The site on TonB, an energy transducer from an Acidobacteriota bacterium, mixes hydrophobic side chains, exposed strand backbone and charged loops. A binder has to cover the greasy parts without leaving polar groups buried and unpaired. The binder here is a nanobody, and all structures and binding effects below are computed, not measured.

Target sequence: MTGEDIRPALPIRGSDPQVNPWELHEEGDVIVEITVDEAGNVVDKKILSSMGLAIDRKVLLALETWHFHPATRDGIPIPSRQDVHYHFKPS

Starting nanobody: QVQLVESGGALVQPGGSLRLSCAASGFTVSSKAMRWYRQAPGKEREWVAGMANRRGFASYEDSVKGRFTISRDDARNTVYLQMNSLKPEDTAVYYCNVDDGGDYWGQGTQVTVSS

Computed backbone of the complex, before any changes:
Amino acid sequence: MTGEDIRPALPIRGSDPQVNPWELHEEGDVIVEITVDEAGNVVDKKILSSMGLAIDRKVLLALETWHFHPATRDGIPIPSRQDVHYHFKPS
Amino acid sequence: QVQLVESGGALVQPGGSLRLSCAASGFTVSSKAMRWYRQAPGKEREWVAGMANRRGFASYEDSVKGRFTISRDDARNTVYLQMNSLKPEDTAVYYCNVDDGGDYWGQGTQVTVSS
């Protein structure tokens, strides 16, 4: 028994951010540190890289809809954190 | 018939860069979550990076953050893993993965980081 077989949370399903083409003035990333609980739900979100309040809020709203296969330690679900990267490009 | 074919693995020196490709057929890469895993000799296969479907996000295992980037070319139905600042501990067979009613894997591509 190693006690250290840790597997990450993996995304299953969720909605896209509702960012319209006219809201994008430059190419960039929104990066969010999320916390995923033992049930696979996103329970905390921290912006690490911003594209402004309006775009950030839409990313955060989309992340509330996401469900994950939770992280596990030796096969047992555990809470976890990971950085998620949304890339936006003006059309 | 879901098929995944990895390519681009090579022998490189520490600090070097490689871009791996995963050509997909039997489904559209943008419709599914796509993942990269790796397996070093004598170790279990471990997740490296993933990209959620559609306009989804990318996420990364801690040890590769800032060095590896997953991306997708929808026109070529191909997923990439750009690997920069490679270290000897990145030595592994790299596998592309999709969950489409079950896990599908490619045959893998060998990456060796050694001086």
């Amino acid at each position: 028994m190693t006690g250290e077989d840790i597997r990450p949370a993996l995304p299953i399903r969720g909605s896209d951010p509702q960012v319209n083409p006219w809201e994008l003035h430059e190419e960039g990333d929104v990066i969010v540190e999320i916390t995923v609980d033992e049930a696979g739900n996103v329970v905390d979100k921290k912006i690490l890289s911003s594209m402004g309040l309006a775009i950030d809020r839409k990313v955060l709203l989309a992340l509330e809809t996401w469900h994950f296969h939770p992280a596990t330690r030796d096969g047992i679900p555990i809470p976890s954190r990971q950085d998620v990267h949304y890339h936006f490009k003006p059309s | 018939q879901v098929q995944l074919v990895e390519s681009g693995g090579a022998l490189v020196q520490p600090g070097g860069s490689l871009r791996l490709s995963c050509a997909a057929s039997g489904f559209t890469v943008s419709s599914k979550a796509m993942r990269w895993y790796r397996q070093a000799p004598g170790k279990e296969r471990e997740w490296v990076a993933g990209m959620a479907n559609r306009r989804g996000f990318a996420s990364y295992e801690d040890s590769v953050k800032g060095r590896f980037t997953i991306s997708r070319d929808d026109a070529r139905n191909t997923v990439y893993l750009q690997m920069n600042s490679l270290k000897p501990e990145d030595t592994a067979v790299y596998y592309c993965n999709v969950d489409d009613g079950g896990d599908y894997w490619g045959q893998g591509t060998q990456v060796t980081v050694s001086s």

Numbering is sequential along each chain, not an antibody scheme. Every change is in the binder, and each mutant is compared with the parent sequence, meaning the best design so far.

## Mutant 1: F57S

F57, in CDR2, sits against a hydrophobic patch formed by the target's P11, L63, W66, F68, V84 and Y86. Checked in silico, F57S looks like a downgrade. The mutant has no reliable docked structure, probably because a small, polar serine leaves that patch uncovered.

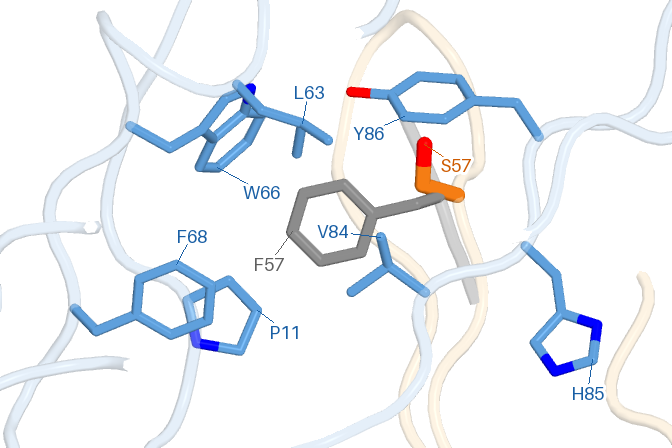
F57S overlaid on the parent's pose near target W66, F68 and Y86, with the old side chain gray, the new one orange and target residues blue. Only one of the repeated predictions is pictured each time, with dashes for its possible hydrogen bonds; the discussion ignores those that don't recur across predictions.

## Mutant 2: A52E/A58V/S59N

In CDR2, A52 touches target W66, A58 makes a backbone-to-backbone hydrogen bond with target H85, and S59 hydrogen-bonds to target Q82. Incorporating these changes is predicted to reduce affinity. The binding mode becomes uncertain. A carboxylate crowded against tryptophan is a plausible cause, but no single change is isolated.

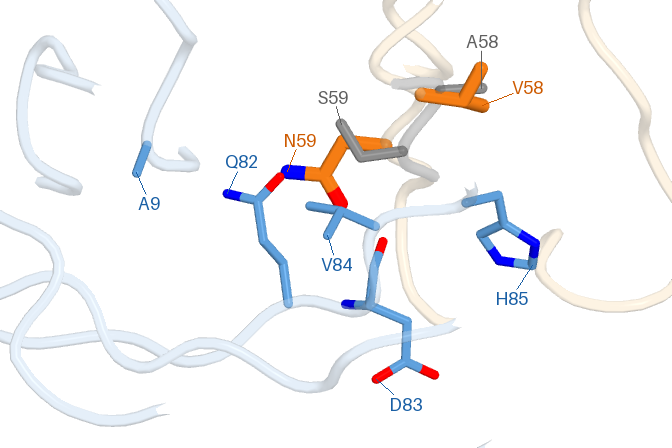
S59N and A58V overlaid on the parent's pose, near target Q82, V84 and H85.

## Mutant 3: R55Y/A58N/S59T

R55, also in CDR2, grazes target D16, P17 and Y86, while A58 and S59 bond to target H85 and Q82. Together, the changes make the nanobody a worse predicted binder. No convincing complex emerges. Losing a positive charge near D16 may matter, though either companion change could be responsible.

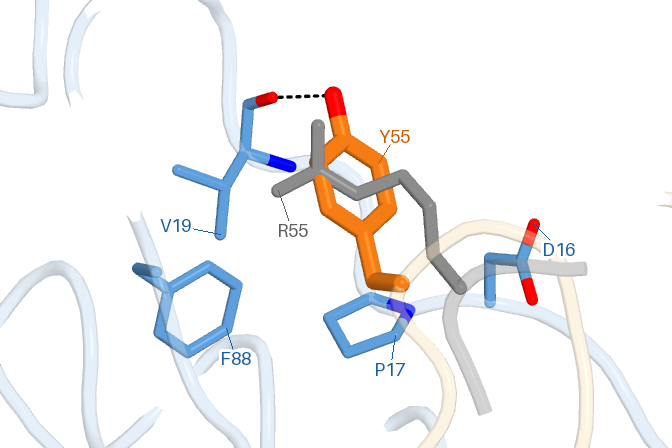
R55Y with target D16, P17, V19 and F88.

## Mutant 4: R54W

R54, in CDR2, only brushes target D16. The R54W mutant looks like a worse binder than the parent sequence in the model. Its placement is unresolved, which such a faint original contact does not explain. Perhaps a bulky, rigid indole fits poorly beside this polar loop.

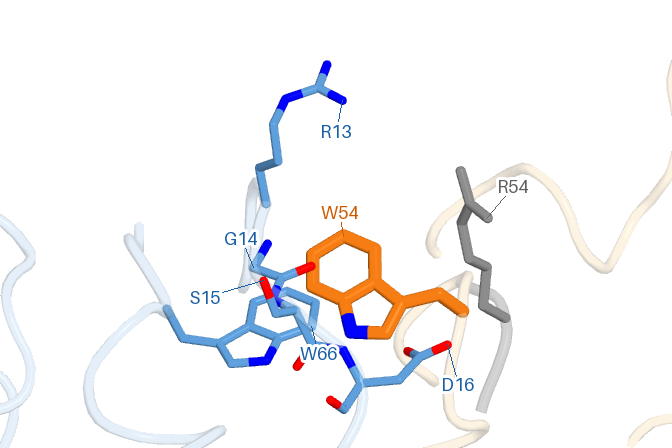
R54W overlaid on the parent's pose, near target G14, S15 and D16.

## Mutant 5: F57Y

This adds a hydroxyl to the ring lying against the target's hydrophobic patch. Should the binder carry F57Y, its affinity is expected to fall. There is no dependable pose. The hydroxyl may crowd the patch or shed its water without finding a hydrogen-bond partner.

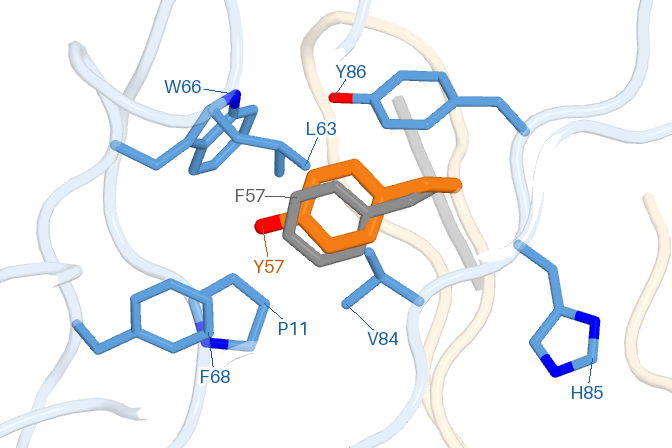
F57Y overlaid on the parent's pose, among target L63, W66, F68 and Y86.

## Mutant 6: S59M

S59 offers target Q82 a hydrogen bond. With methionine there, the modelled interaction gains strength over the parent sequence. M59 gives up that bond but rests against target P11, F68, Q82 and V84. Its long, flexible side chain probably extends the hydrophobic cover begun by F57, outweighing the polar contact. S59M is carried forward.

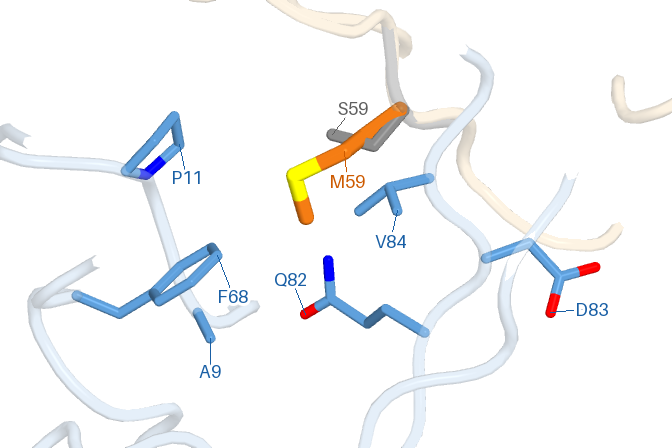
S59M with target P11, F68, Q82 and V84.

## Mutant 7: R54N/R55Y/G56Y

In the new parent sequence, R54 hydrogen-bonds to the backbone of target G14, R55 leans on target D16, and G56 skims target D16 and Y86. Checked computationally, this set looks like a downgrade.

N54 contacts and hydrogen-bonds to D16, Y55 hardly reaches it, and Y56 forms a backbone-to-backbone bond with target H87. Meanwhile, F57 loses target L63. The new bonds may not repay poorer seating of F57 and the loss of both arginines near an aspartate.

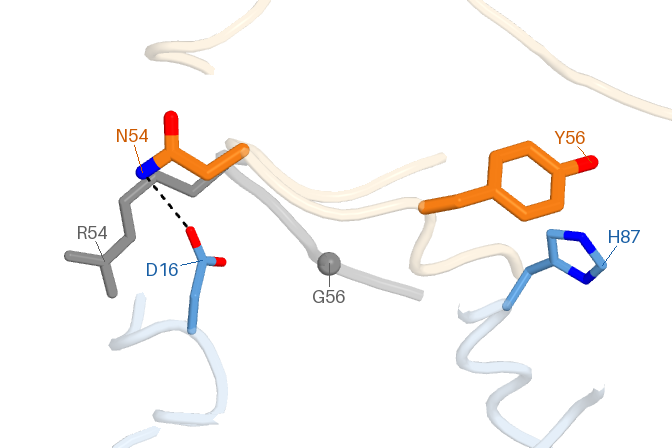
G56Y and R54N near target D16 and H87, with the parent overlaid on the mutant's pose.

## Mutant 8: F57Y

The tyrosine change now comes alongside M59, with F57 still covering the same patch. Incorporating it is predicted to reduce affinity sharply. Again the complex is uncertain, suggesting that the hydroxyl is unwelcome with either serine or methionine at 59.

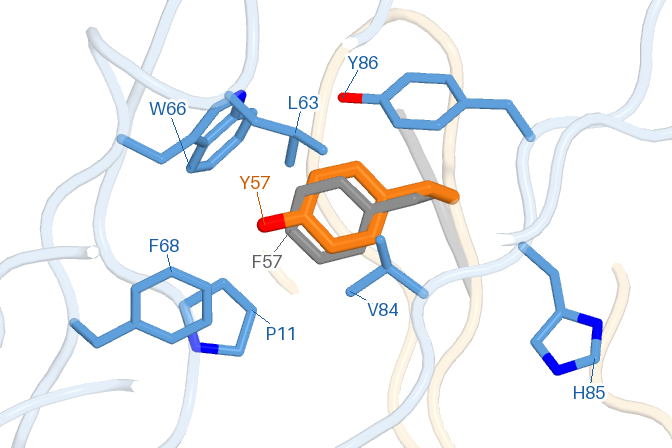
F57Y with target P11, L63, W66, F68, V84 and Y86.

## Mutant 9: G56F

G56 lies lightly against target D16 and Y86. Phenylalanine here makes the nanobody a much worse predicted binder, with no trustworthy pose. Glycine permits backbone angles and close approaches that other residues resist, so a large side chain may disturb the turn leading into F57.

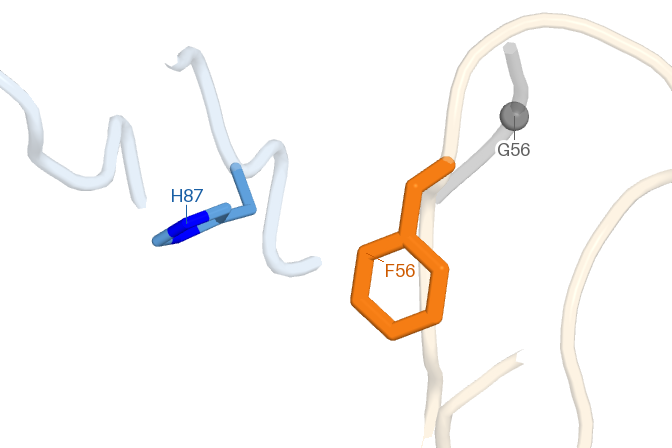
G56F beside target H87.

## Mutant 10: R35L

R35, on the CDR1 side, rests on target L10. In the model, R35L looks neither better nor worse than the parent sequence. Leucine keeps that contact, and M59 also reaches L10. Arginine's aliphatic stem may be all that this contact needs. The parent sequence keeps R35.

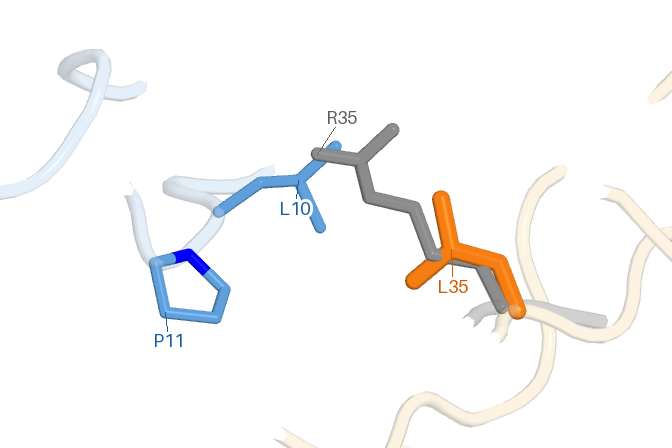
R35L with target L10 and P11.

## Mutant 11: A33P/A52G/F57L

A33, in CDR1, grazes target P11, A52 contacts target P11 and W66, and F57 spans the hydrophobic patch. Should the binder carry these changes, its affinity is expected to fall.

P33 settles against target P11 and I12, but G52 nearly loses touch with its partners. L57 keeps W66, V84 and Y86 while losing P11, L63 and F68. Thinner coverage of the patch is a likely cause, although the individual effects cannot be separated.

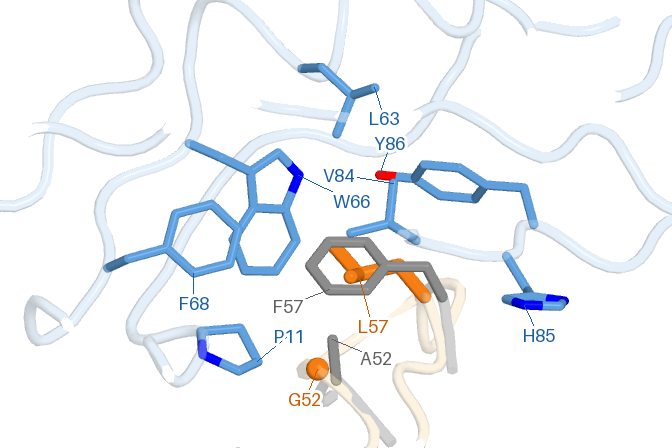
F57L and A52G with target P11, L63, W66, F68, V84 and Y86.

## Mutant 12: A58Q

A58 pairs its backbone with that of target H85. With glutamine, the computed interaction keeps about the strength of the parent sequence. Q58 makes the same bond, as one would expect for a main-chain contact. The change is not retained.

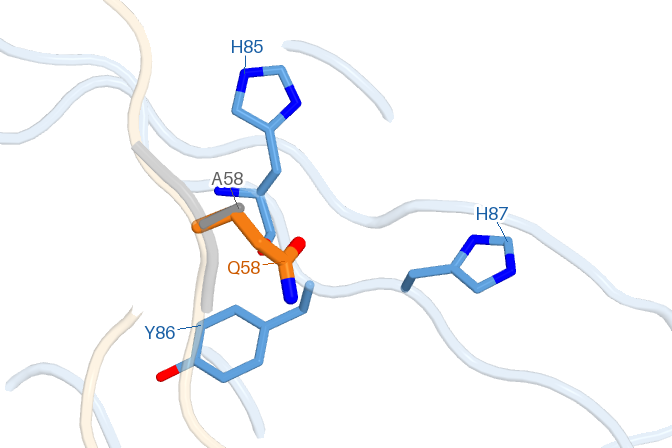
A58Q beside target H85, Y86 and H87.

## Mutant 13: G56R

This puts a long cation where glycine skims target D16 and Y86. Checked in silico, G56R looks like a major downgrade, and the binder cannot be placed reliably. Since aromatic and charged replacements both fare badly, size or backbone geometry is the likelier constraint.

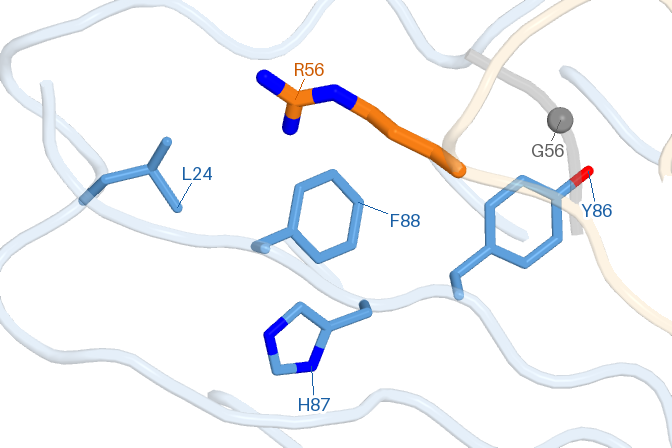
G56R with target L24, Y86, H87 and F88.

## Mutant 14: A52L

The methyl group of A52 meets target P11 and W66. Incorporating A52L is predicted to reduce affinity greatly. No well-defined complex results. Leucine suits the hydrophobic surroundings but is probably too large for the gap.

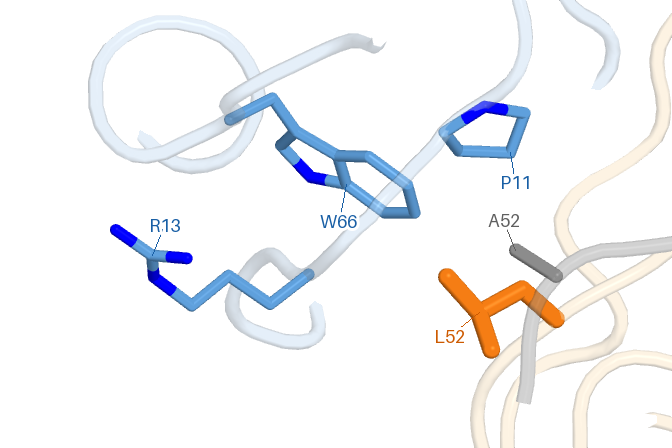
A52L with target P11, R13 and W66.

## Mutant 15: R54K

R54 hydrogen-bonds to the backbone of target G14. Lysine leaves predicted binding essentially unchanged. K54 loses the bond and merely brushes target D16, so that bond seems to contribute little. R54 stays for now.

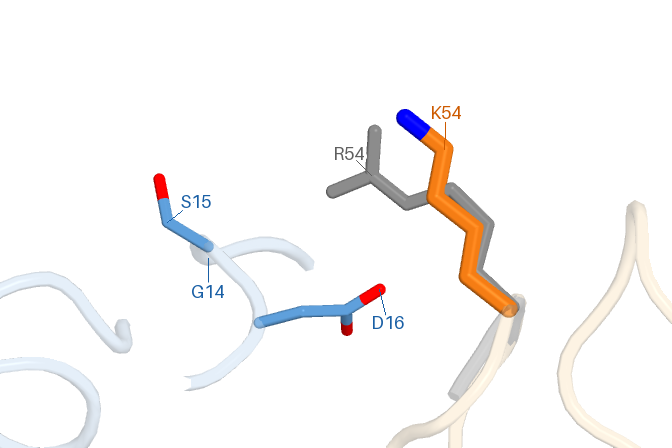
R54K beside target G14, S15 and D16.

## Mutant 16: N53R

N53, in CDR2, has only glancing contact with target D16 and W66. The N53R mutant looks like a better binder than the parent sequence in the model. R53 still only grazes D16, and R35 loses target L10, so the contacts do not explain the gain. N53R is carried forward.

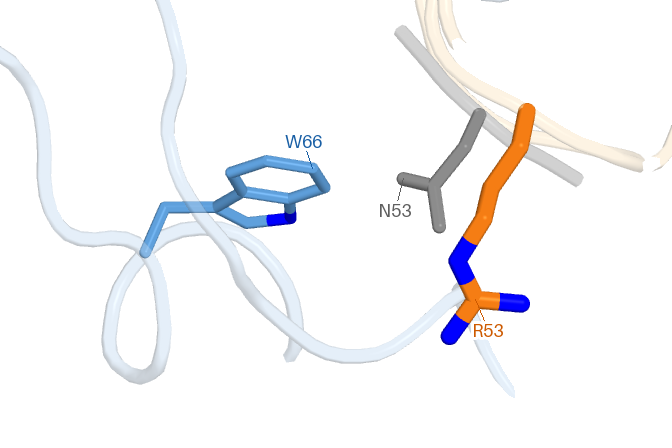
N53R near target W66.

## Mutant 17: F57H/A58K/M59I

F57 covers the hydrophobic patch, A58 bonds to target H85, and M59 touches target P11, F68, Q82 and V84. Should the binder carry this set, its affinity is expected to fall steeply. The pose is indeterminate. A polar imidazole and a shorter, branched isoleucine could both spoil the hydrophobic fit, and the lysine's role is unknown.

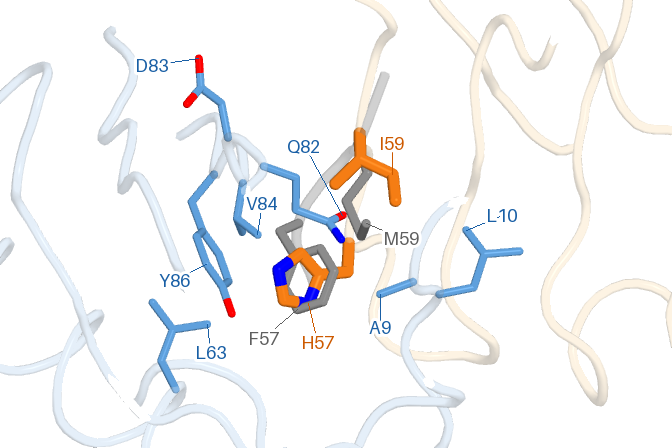
F57H and M59I with target L10, L63, Q82, V84 and Y86.

## Mutant 18: R55Y/F57Y/M59G

In this parent sequence, R55 bonds through its backbone to target D16 and also to the backbone of target V19, while F57 and M59 share the hydrophobic patch. The mutant's modelled interaction loses a great deal of strength, and no credible pose remains. F57Y is already unfavorable alone, and removing the methionine side chain probably adds to the damage.

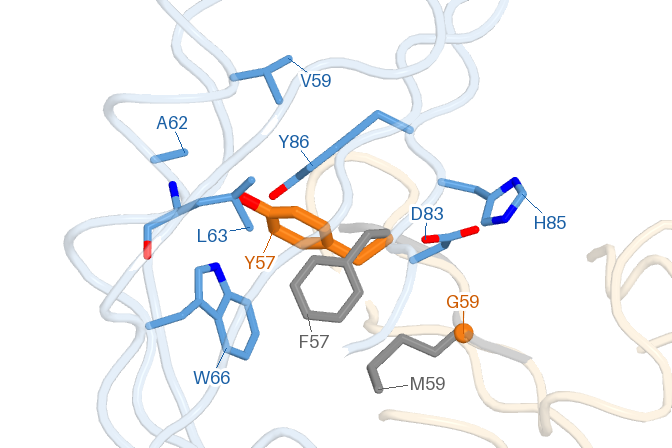
F57Y and M59G overlaid on the parent's pose, near target L63, W66, D83 and Y86.

## Mutant 19: R53S/R54G/A58T

R53 and R54 each just brush target D16, and A58 pairs with target H85. Checked computationally, the combination looks like an upgrade.

S53 grazes target D16 and W66, G54 stays marginal, and T58 preserves the backbone bond. Elsewhere, binder R35, A52 and R55 gain contact with target L10, P11 and D16 respectively, while M59 loses target F68. Smaller side chains may let the loop settle, and threonine favors strand geometry, but none can be credited alone. All three changes are kept.

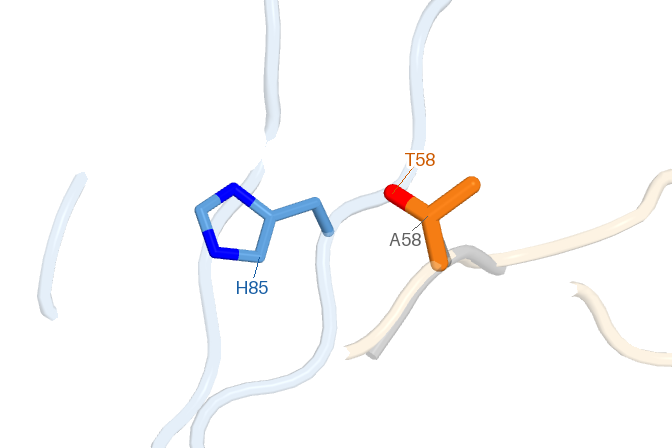
A58T beside target H85.

## What the predictions favor

The best design overall is mutant 19, which differs from the start by N53S/R54G/A58T/S59M. It is predicted to bind far better than the starting nanobody, with a confidently modelled interface.

Final nanobody: QVQLVESGGALVQPGGSLRLSCAASGFTVSSKAMRWYRQAPGKEREWVAGMASGRGFTMYEDSVKGRFTISRDDARNTVYLQMNSLKPEDTAVYYCNVDDGGDYWGQGTQVTVSS

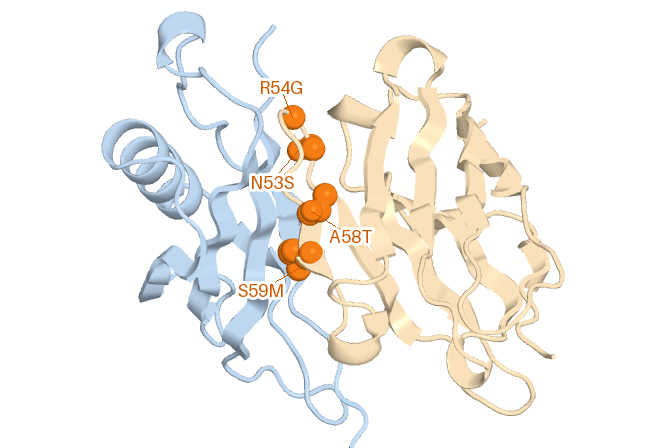
The final complex, with the target pale blue, the binder pale orange and side chains that differ from the start as orange spheres.

The predictions favor a closely fitted hydrophobic center on the binder: phenylalanine at 57 over the target's patch, methionine at 59 reaching target P11 and V84, and a small alanine at 52 against target P11 and W66. Glycine is preferred at 56. Position 58 pairs its backbone with target H85 and accommodates alanine, glutamine or threonine. Positions 53 and 54 can be small, and 35 accepts arginine or leucine beside target L10.

Around that center, binder R55 contacts target D16, P17 and F88. In the framework, W47 covers target P8 and L10, Y60 meets target Q82 and H85, and E44 and K65 form salt bridges with target R7 and D83, although E44 also sits near the like-charged target D5. None of these is tested by a single change, so their importance is inferred from structure.

The changes to avoid, on these predictions, are polar or hydroxyl-bearing replacements at 57, large side chains at 52 or 56, and tryptophan at 54.